The target is the cell division protein ZapA from Tateyamaria.

Target sequence: MTVTVGTVAQNPLLEGHVQRLLQELDALPQQEKTSAALAITAGLLEYAAYEMAQSDEARQVARLILLAADMERTAEDLRGEATRADQH

Starting minibinder sequence: SPILVPYMEEVVAEFKSVVRGGHPNAARAMRIAGRILEAFARRDPSLRPEAERYIRELEEVVRRA

Predicted structure:
Amino acid sequence: MTVTVGTVAQNPLLEGHVQRLLQELDALPQQEKTSAALAITAGLLEYAAYEMAQSDEARQVARLILLAADMERTAEDLRGEATRADQH
Amino acid sequence: SPILVPYMEEVVAEFKSVVRGGHPNAARAMRIAGRILEAFARRDPSLRPEAERYIRELEEVVRRA
């Protein structure tokens, strides 16, 4: 199954990299797909916050950092659940 | 550029407000903000003393919450 992000269509090179990333995520074991996707999304939010902090939008920077924290924590929780399930 | 300093004051102020409101992942958010401040210090070493000050302020805000 191929998922199209769509919002990067104006940069074909980036679109290609995103498609390859989605293909690699789809190849992971089912129980790892969501946690891996959330961890990557958290990293992208942190990157966006870093770039935005060079502008006038301080409130938006804090929002992105808080979203990243929530996604990073959720990814860790899901990975921990998968690990415990595998120990038996 | 001194332009980064005013934005970080506003970011720290927003974090203080959110921490007072009880955001469940405030400590993790502080660590992410710290990684961003460290990235700025690596890109421009002249920002390192200020970045370290903001990191300490964020740590104190989270500790007191």

All structures and outcomes described here are computational predictions, and none has been measured in an assay.

## Candidate 1: L4W/I32F

For L4W/I32F, the predicted binding verdict is unfavorable relative to the starting design, which serves as the template. In binder helix 1, L4 only grazes target A53, and W4 finds no stable partner. In helix 2, I32 lies against target E46, I65, A68 and A69, whereas F32 exchanges I65 for E72. The binder's Y7 also loses its hydrogen bond to target D56, and its R35 the salt bridge to E72. The rigid ring may fit this patch less well than isoleucine.

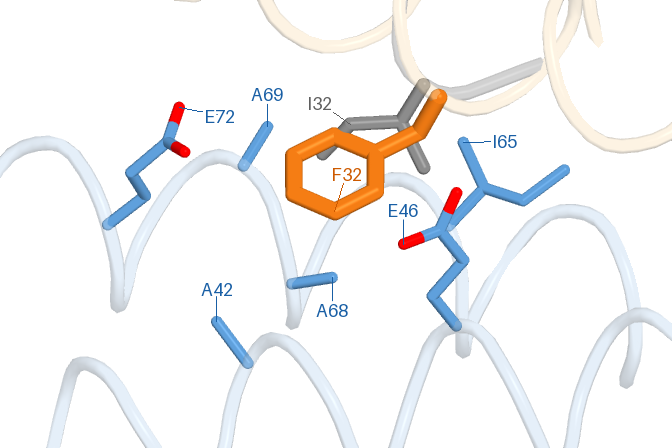
Binder mutation I32F near target E46, I65, A68, A69 and E72, with the old side chain gray, the new one orange and target residues blue. Each close-up shows one of several predicted models, with close polar atoms joined by dashes; the discussion ignores those that don't recur across predictions.

## Candidate 2: E14D/H23L

Should E14D/H23L be adopted, the target is predicted to be held far more weakly. In the template, E14 of helix 1 rests on target A62, and H23, in the loop between helices 1 and 2, on target L66. Aspartate shortens the first side chain and leucine removes the polar ring of the second. The candidate cannot be placed reliably on the target, so the cause remains open.

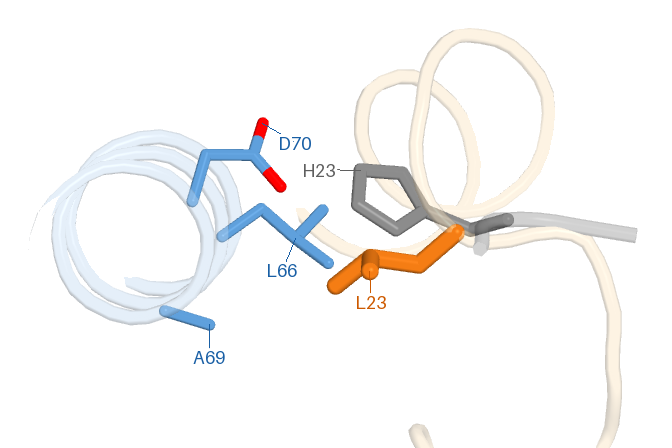
H23L overlaid on the template's pose, with target L66, A69 and D70.

## Candidate 3: R28V/A29S

When R28V/A29S is introduced into helix 2, predicted binding declines sharply. Binder R28 forms salt bridges with target E72 and E76, despite lying near the positive R73. V28 still touches target A69, E72 and R73 but cannot pair with a charge, while S29 is as marginal a contact as A29. Binder R31 takes over both bridges, yet Y7, V11 and H23 each lose an interaction. Replacing the bridges from another position appears insufficient.

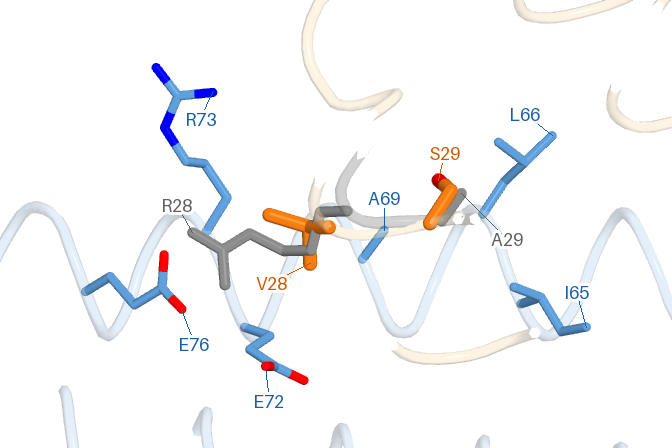
R28V and A29S with target I65, L66, A69, E72, R73 and E76.

## Candidate 4: V11A/R43L

Binding of V11A/R43L is predicted to be far worse than that of the template. V11 in helix 1 supplies a nonpolar contact with target A58 and V61, and R43 in helix 2 hydrogen-bonds to target Y50 and Q54. Alanine offers less surface, and leucine cannot make those bonds. Either loss could matter, but the model settles on no dependable binding mode.

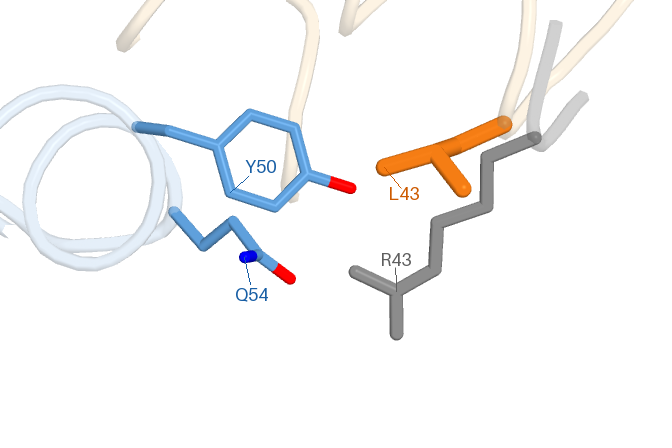
R43L superposed on the template's pose, with target Y50 and Q54.

## Candidate 5: E10S/I36K

For E10S/I36K, the computed verdict is strongly unfavorable. E10 in helix 1 touches only target A58, whereas I36 in helix 2 is surrounded by target E46, A49, Y50 and I65. No trustworthy complex emerges. Placing a charged lysine in this largely nonpolar site is a plausible cause, even with E46 nearby, although the serine may contribute.

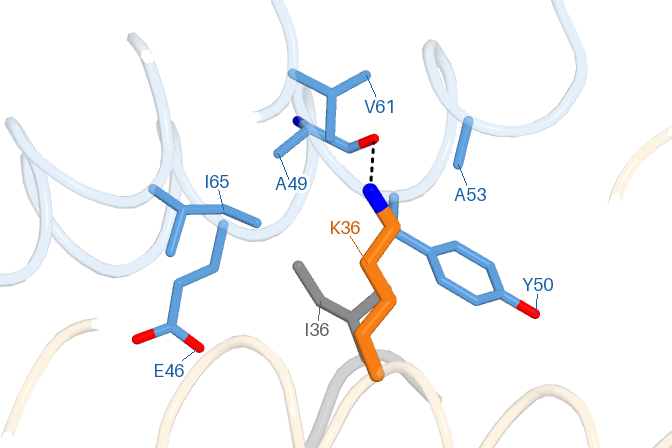
I36K with target E46, A49, Y50, A53, V61 and I65.

## Candidate 6: E14L/A39L

With E14L/A39L in place, the target is expected to be held more weakly. The binder shifts: position 14 moves from target A62 to R63, and position 39, in helix 2, from target Y50 to I40. Binder Y7 loses its interactions with S55 and D56, and V11 leaves A58. The two leucines may favor an alternative placement at the expense of the original contacts.

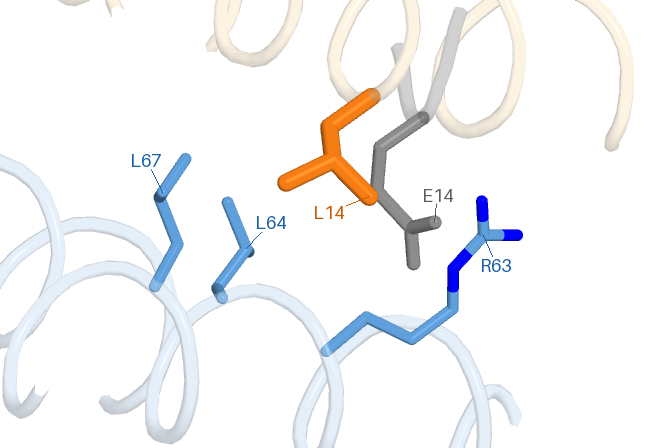
E14L with target R63, L64 and L67, the template superposed on the candidate's pose.

## Candidate 7: R28Y/R43F

When R28Y/R43F enters the template, modelled binding declines. Both helix 2 arginines become aromatic, removing the salt bridges to target E72 and E76 and the hydrogen bonds to Y50 and Q54. The binder docks differently, with Y28 against target E51 and F43 against target L25 and A37. The arginines' polar interactions may help to specify the original orientation.

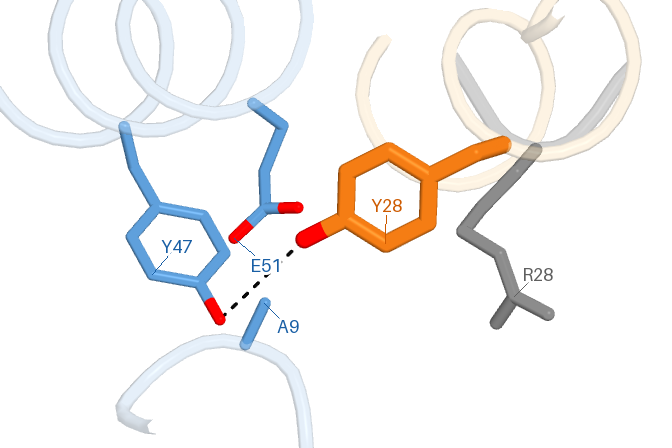
R28Y with target A9, Y47 and E51, the template aligned to the candidate's pose.

## Candidate 8: H23N/A29E

H23N/A29E is predicted to bind less well than the template. In the binder loop, N23 loses the contact that histidine makes with target L66. E29, replacing an alanine that skims target I65, L66 and A69, forms a salt bridge with target R73. The binder slides, bringing its Y7 onto V61 and its V11 onto I65, but pulling Y7 off S55 and D56. The new charge pair does not appear to repay these losses.

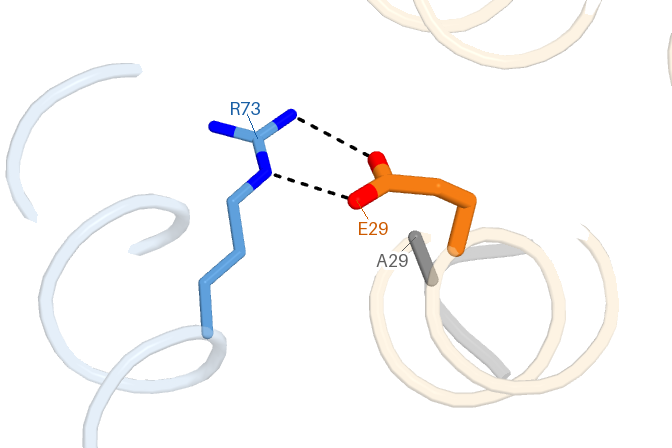
A29E with target R73, the template overlaid on the candidate's pose.

## Candidate 9: E10V/I32W

For E10V/I32W, the predicted verdict is strongly unfavorable, and the binder's placement is uncertain. Valine removes the charge beside target A58, while tryptophan greatly enlarges the side chain facing target E46, I65, A68 and A69. Together with candidate 1, this suggests that binder position 32 accommodates aromatic rings poorly, although neither candidate changes it alone.

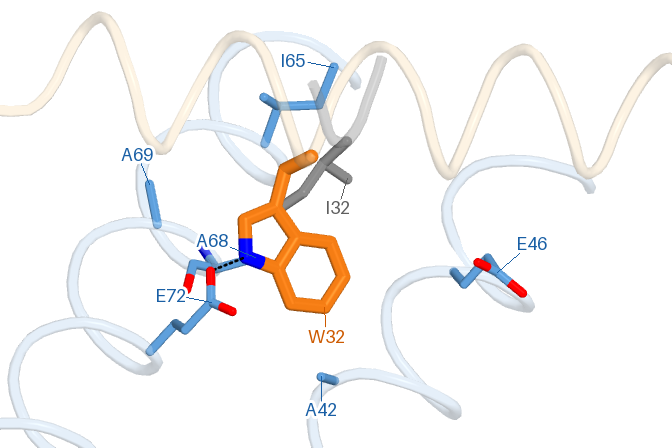
I32W with target A42, E46, I65, A68, A69 and E72.

## Candidate 10: E14Y/R43I

Should E14Y/R43I be adopted, a weaker hold on the target is predicted. Binder Y14 keeps the contact with target A62 and extends to R63. I43 rests on target Y50 but cannot reproduce the arginine's hydrogen bonds to Y50 and Q54. Binder Y7 gains A58 and loses its hydrogen bond to D56. The added packing seems not to offset the lost polar interactions.

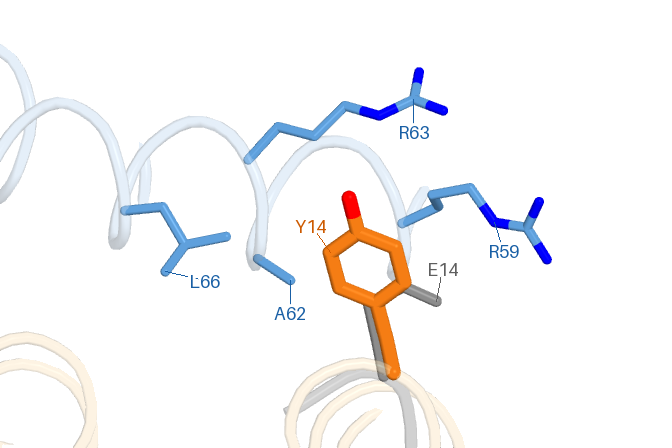
E14Y with target R59, A62, R63 and L66.

## Candidate 11: V11E/R28D

On introduction of V11E/R28D, computed binding declines. Glutamate puts a charge where binder V11 meets the nonpolar target A58 and V61, and aspartate reverses the charge facing target E72 and E76. The binder moves to another site, with D28 on target V8 and E11 near the like-charged target E24. Both mutations plausibly disfavor the original surface.

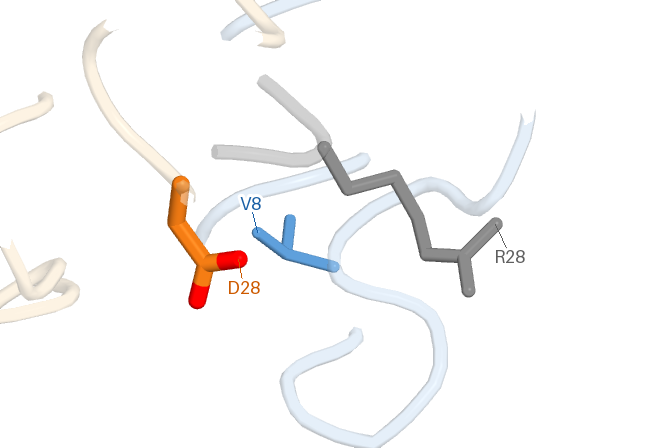
R28D with target V8, the template superposed on the candidate's pose.

## Candidate 12: E14R/R35Y

Predicted binding of E14R/R35Y falls far below that of the template. R35 in helix 2 bridges target E46 and E72, which a neutral tyrosine cannot do. R14 replaces the acid on target A62 with a positive charge, in a region containing target R59 and R63. Both changes could be electrostatically costly, but no reliable structure is available to confirm this.

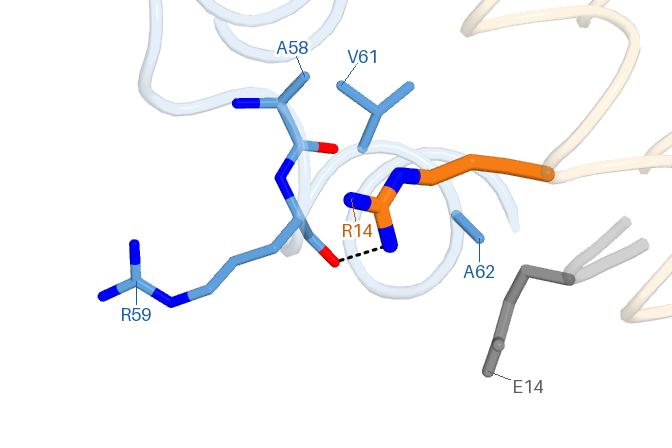
E14R with target A58, R59, V61 and A62.

## Candidate 13: E14Q/A39R

For E14Q/A39R, the predicted verdict is favorable, and this candidate becomes the template. Binder Q14 preserves the glutamate's length and its contact with target A62 while dropping the charge. R39 reaches target Y47 as well as Y50, although binder V11 loses A58. Arginine can lay its long chain and flat charged group against aromatic rings, which may suit these tyrosines better than alanine or leucine. The two mutations' contributions are not separable.

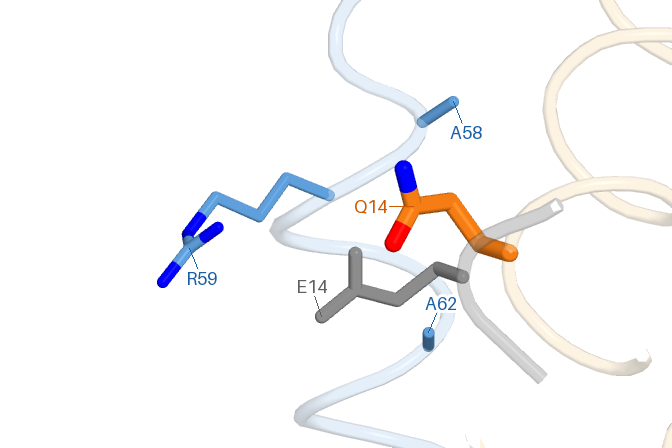
E14Q with target A58, R59 and A62.

## Candidate 14: F15G/R35W

With F15G/R35W added, the target is expected to be held far more weakly. F15 in helix 1 covers target A62 and I65; glycine abandons that contact and tends to destabilize helices. W35 lies against target E46 and E72 without the arginine's salt bridges. Binder Q14 and N25 gain hydrogen bonds, to the A62 backbone and R73 respectively, while R43 loses its bond to Y50. Lost packing and lost charge pairing probably dominate.

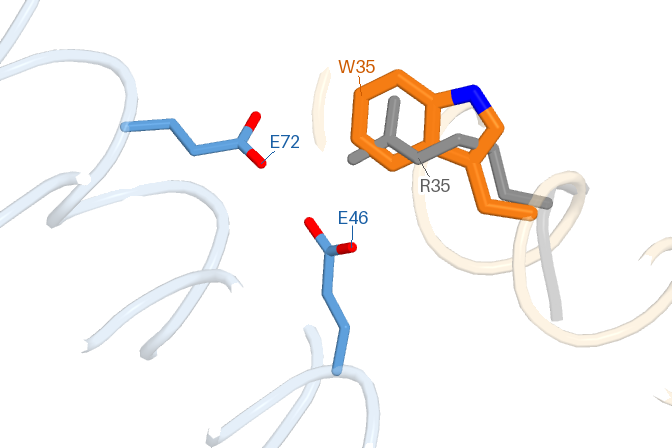
R35W with target E46 and E72.

## Candidate 15: I32E/R43W

When I32E/R43W is introduced, predicted binding drops steeply, and no well-defined complex results. The mutation at binder position 32 puts an acid on a nonpolar patch flanked by the acidic target E46 and E72, where repulsion is likely. W43 replaces the arginine that hydrogen-bonds to target Y50. Every candidate replacing R43 fares worse, though always with a second mutation present.

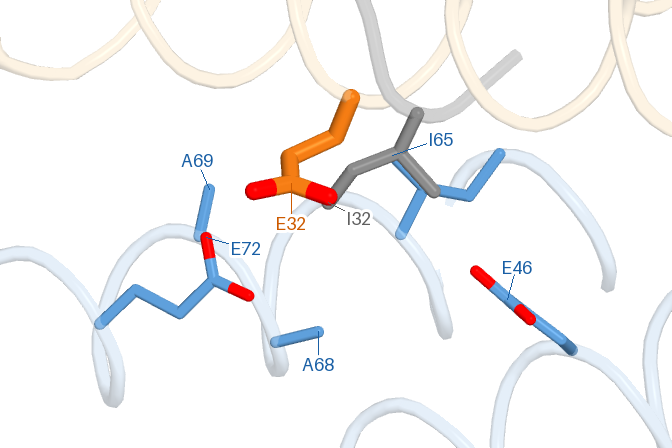
I32E with target E46, I65, A68, A69 and E72.

## Candidate 16: E10D/A33F

E10D/A33F is predicted to bind better than the template and replaces it. In helix 2, A33 scarcely reaches target I65, whereas F33 packs against it. Binder E10 has no stable contact in the outgoing template, and D10 only brushes target A58, which binder V11 regains. Fuller nonpolar coverage of I65 is the more evident explanation, although an effect of D10 cannot be excluded.

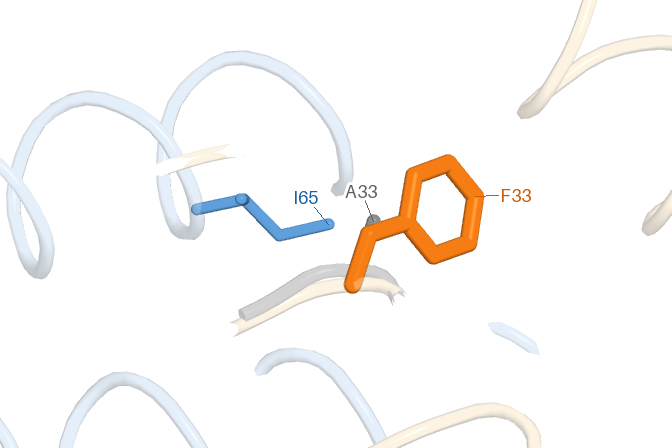
A33F with target I65.

## Candidate 17: N25E/F33A

For N25E/F33A, the computed verdict is unfavorable, and the template is retained. In the binder loop, N25 hydrogen-bonds to target D70 and R73. E25 gains a salt bridge to R73 but loses the bond to D70 and sits against that acid. A33 again scarcely reaches target I65, although binder F15 picks up A62 and I65. The result is consistent with a benefit from F33, but the glutamate may also carry a cost.

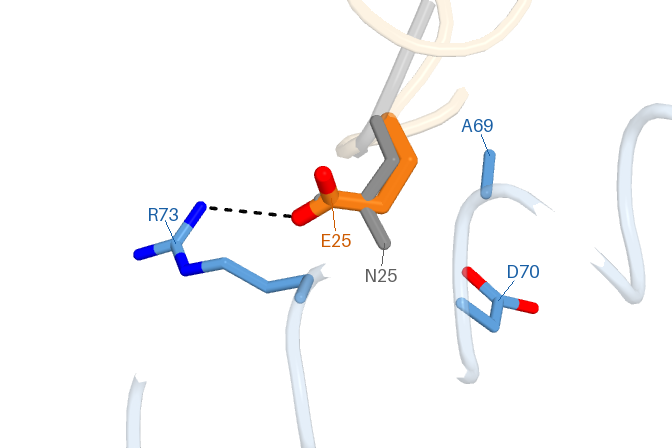
N25E with target A69, D70 and R73.

## Final design and target preferences

The best design is candidate 16, which carries E10D/E14Q/A33F/A39R. It is predicted to bind far better than the starting design, and its interface is modelled with confidence.

Final sequence: SPILVPYMEDVVAQFKSVVRGGHPNAARAMRIFGRILERFARRDPSLRPEAERYIRELEEVVRRA

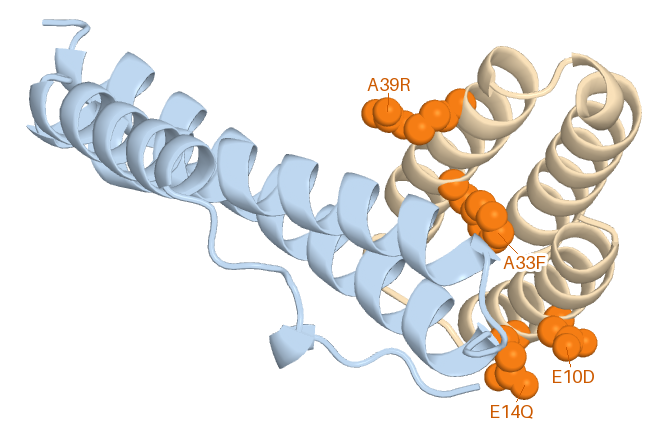
The final complex, with the target pale blue, the binder pale orange and side chains differing from the start as orange spheres.

The predictions favor a nonpolar center built around target I65, with branched aliphatic residues at binder positions 32 and 36 and phenylalanine at 33. Binder F40 covers target Y50, A53 and Q54, and R39 also lies on Y50. Along helix 1 and the loop, binder L4 and Y7 meet target Q54, Y7 extends to S55 and D56, V11 covers A58 and V61, and V18 and H23 cover L66. Several of these residues, including Y7, V18 and F40, are never mutated, so their importance is inferred from contacts alone.

Around this center, the predictions favor arginines at binder positions 28 and 35, paired with target E46, E72 and E76, and an asparagine at 25 that bonds to both D70 and R73. Glutamine at 14 and arginine at 43 also accompany the best predicted binding, although neither is among the final model's main contacts.

The predictions disfavor charges at binder positions 11, 32 and 36, aromatic rings at 32, glycine at 15, and replacement of R28, R35 or R43. A new salt bridge that comes at the expense of existing contacts brings no predicted gain. Because every candidate carries two mutations, these position-by-position preferences remain inferences.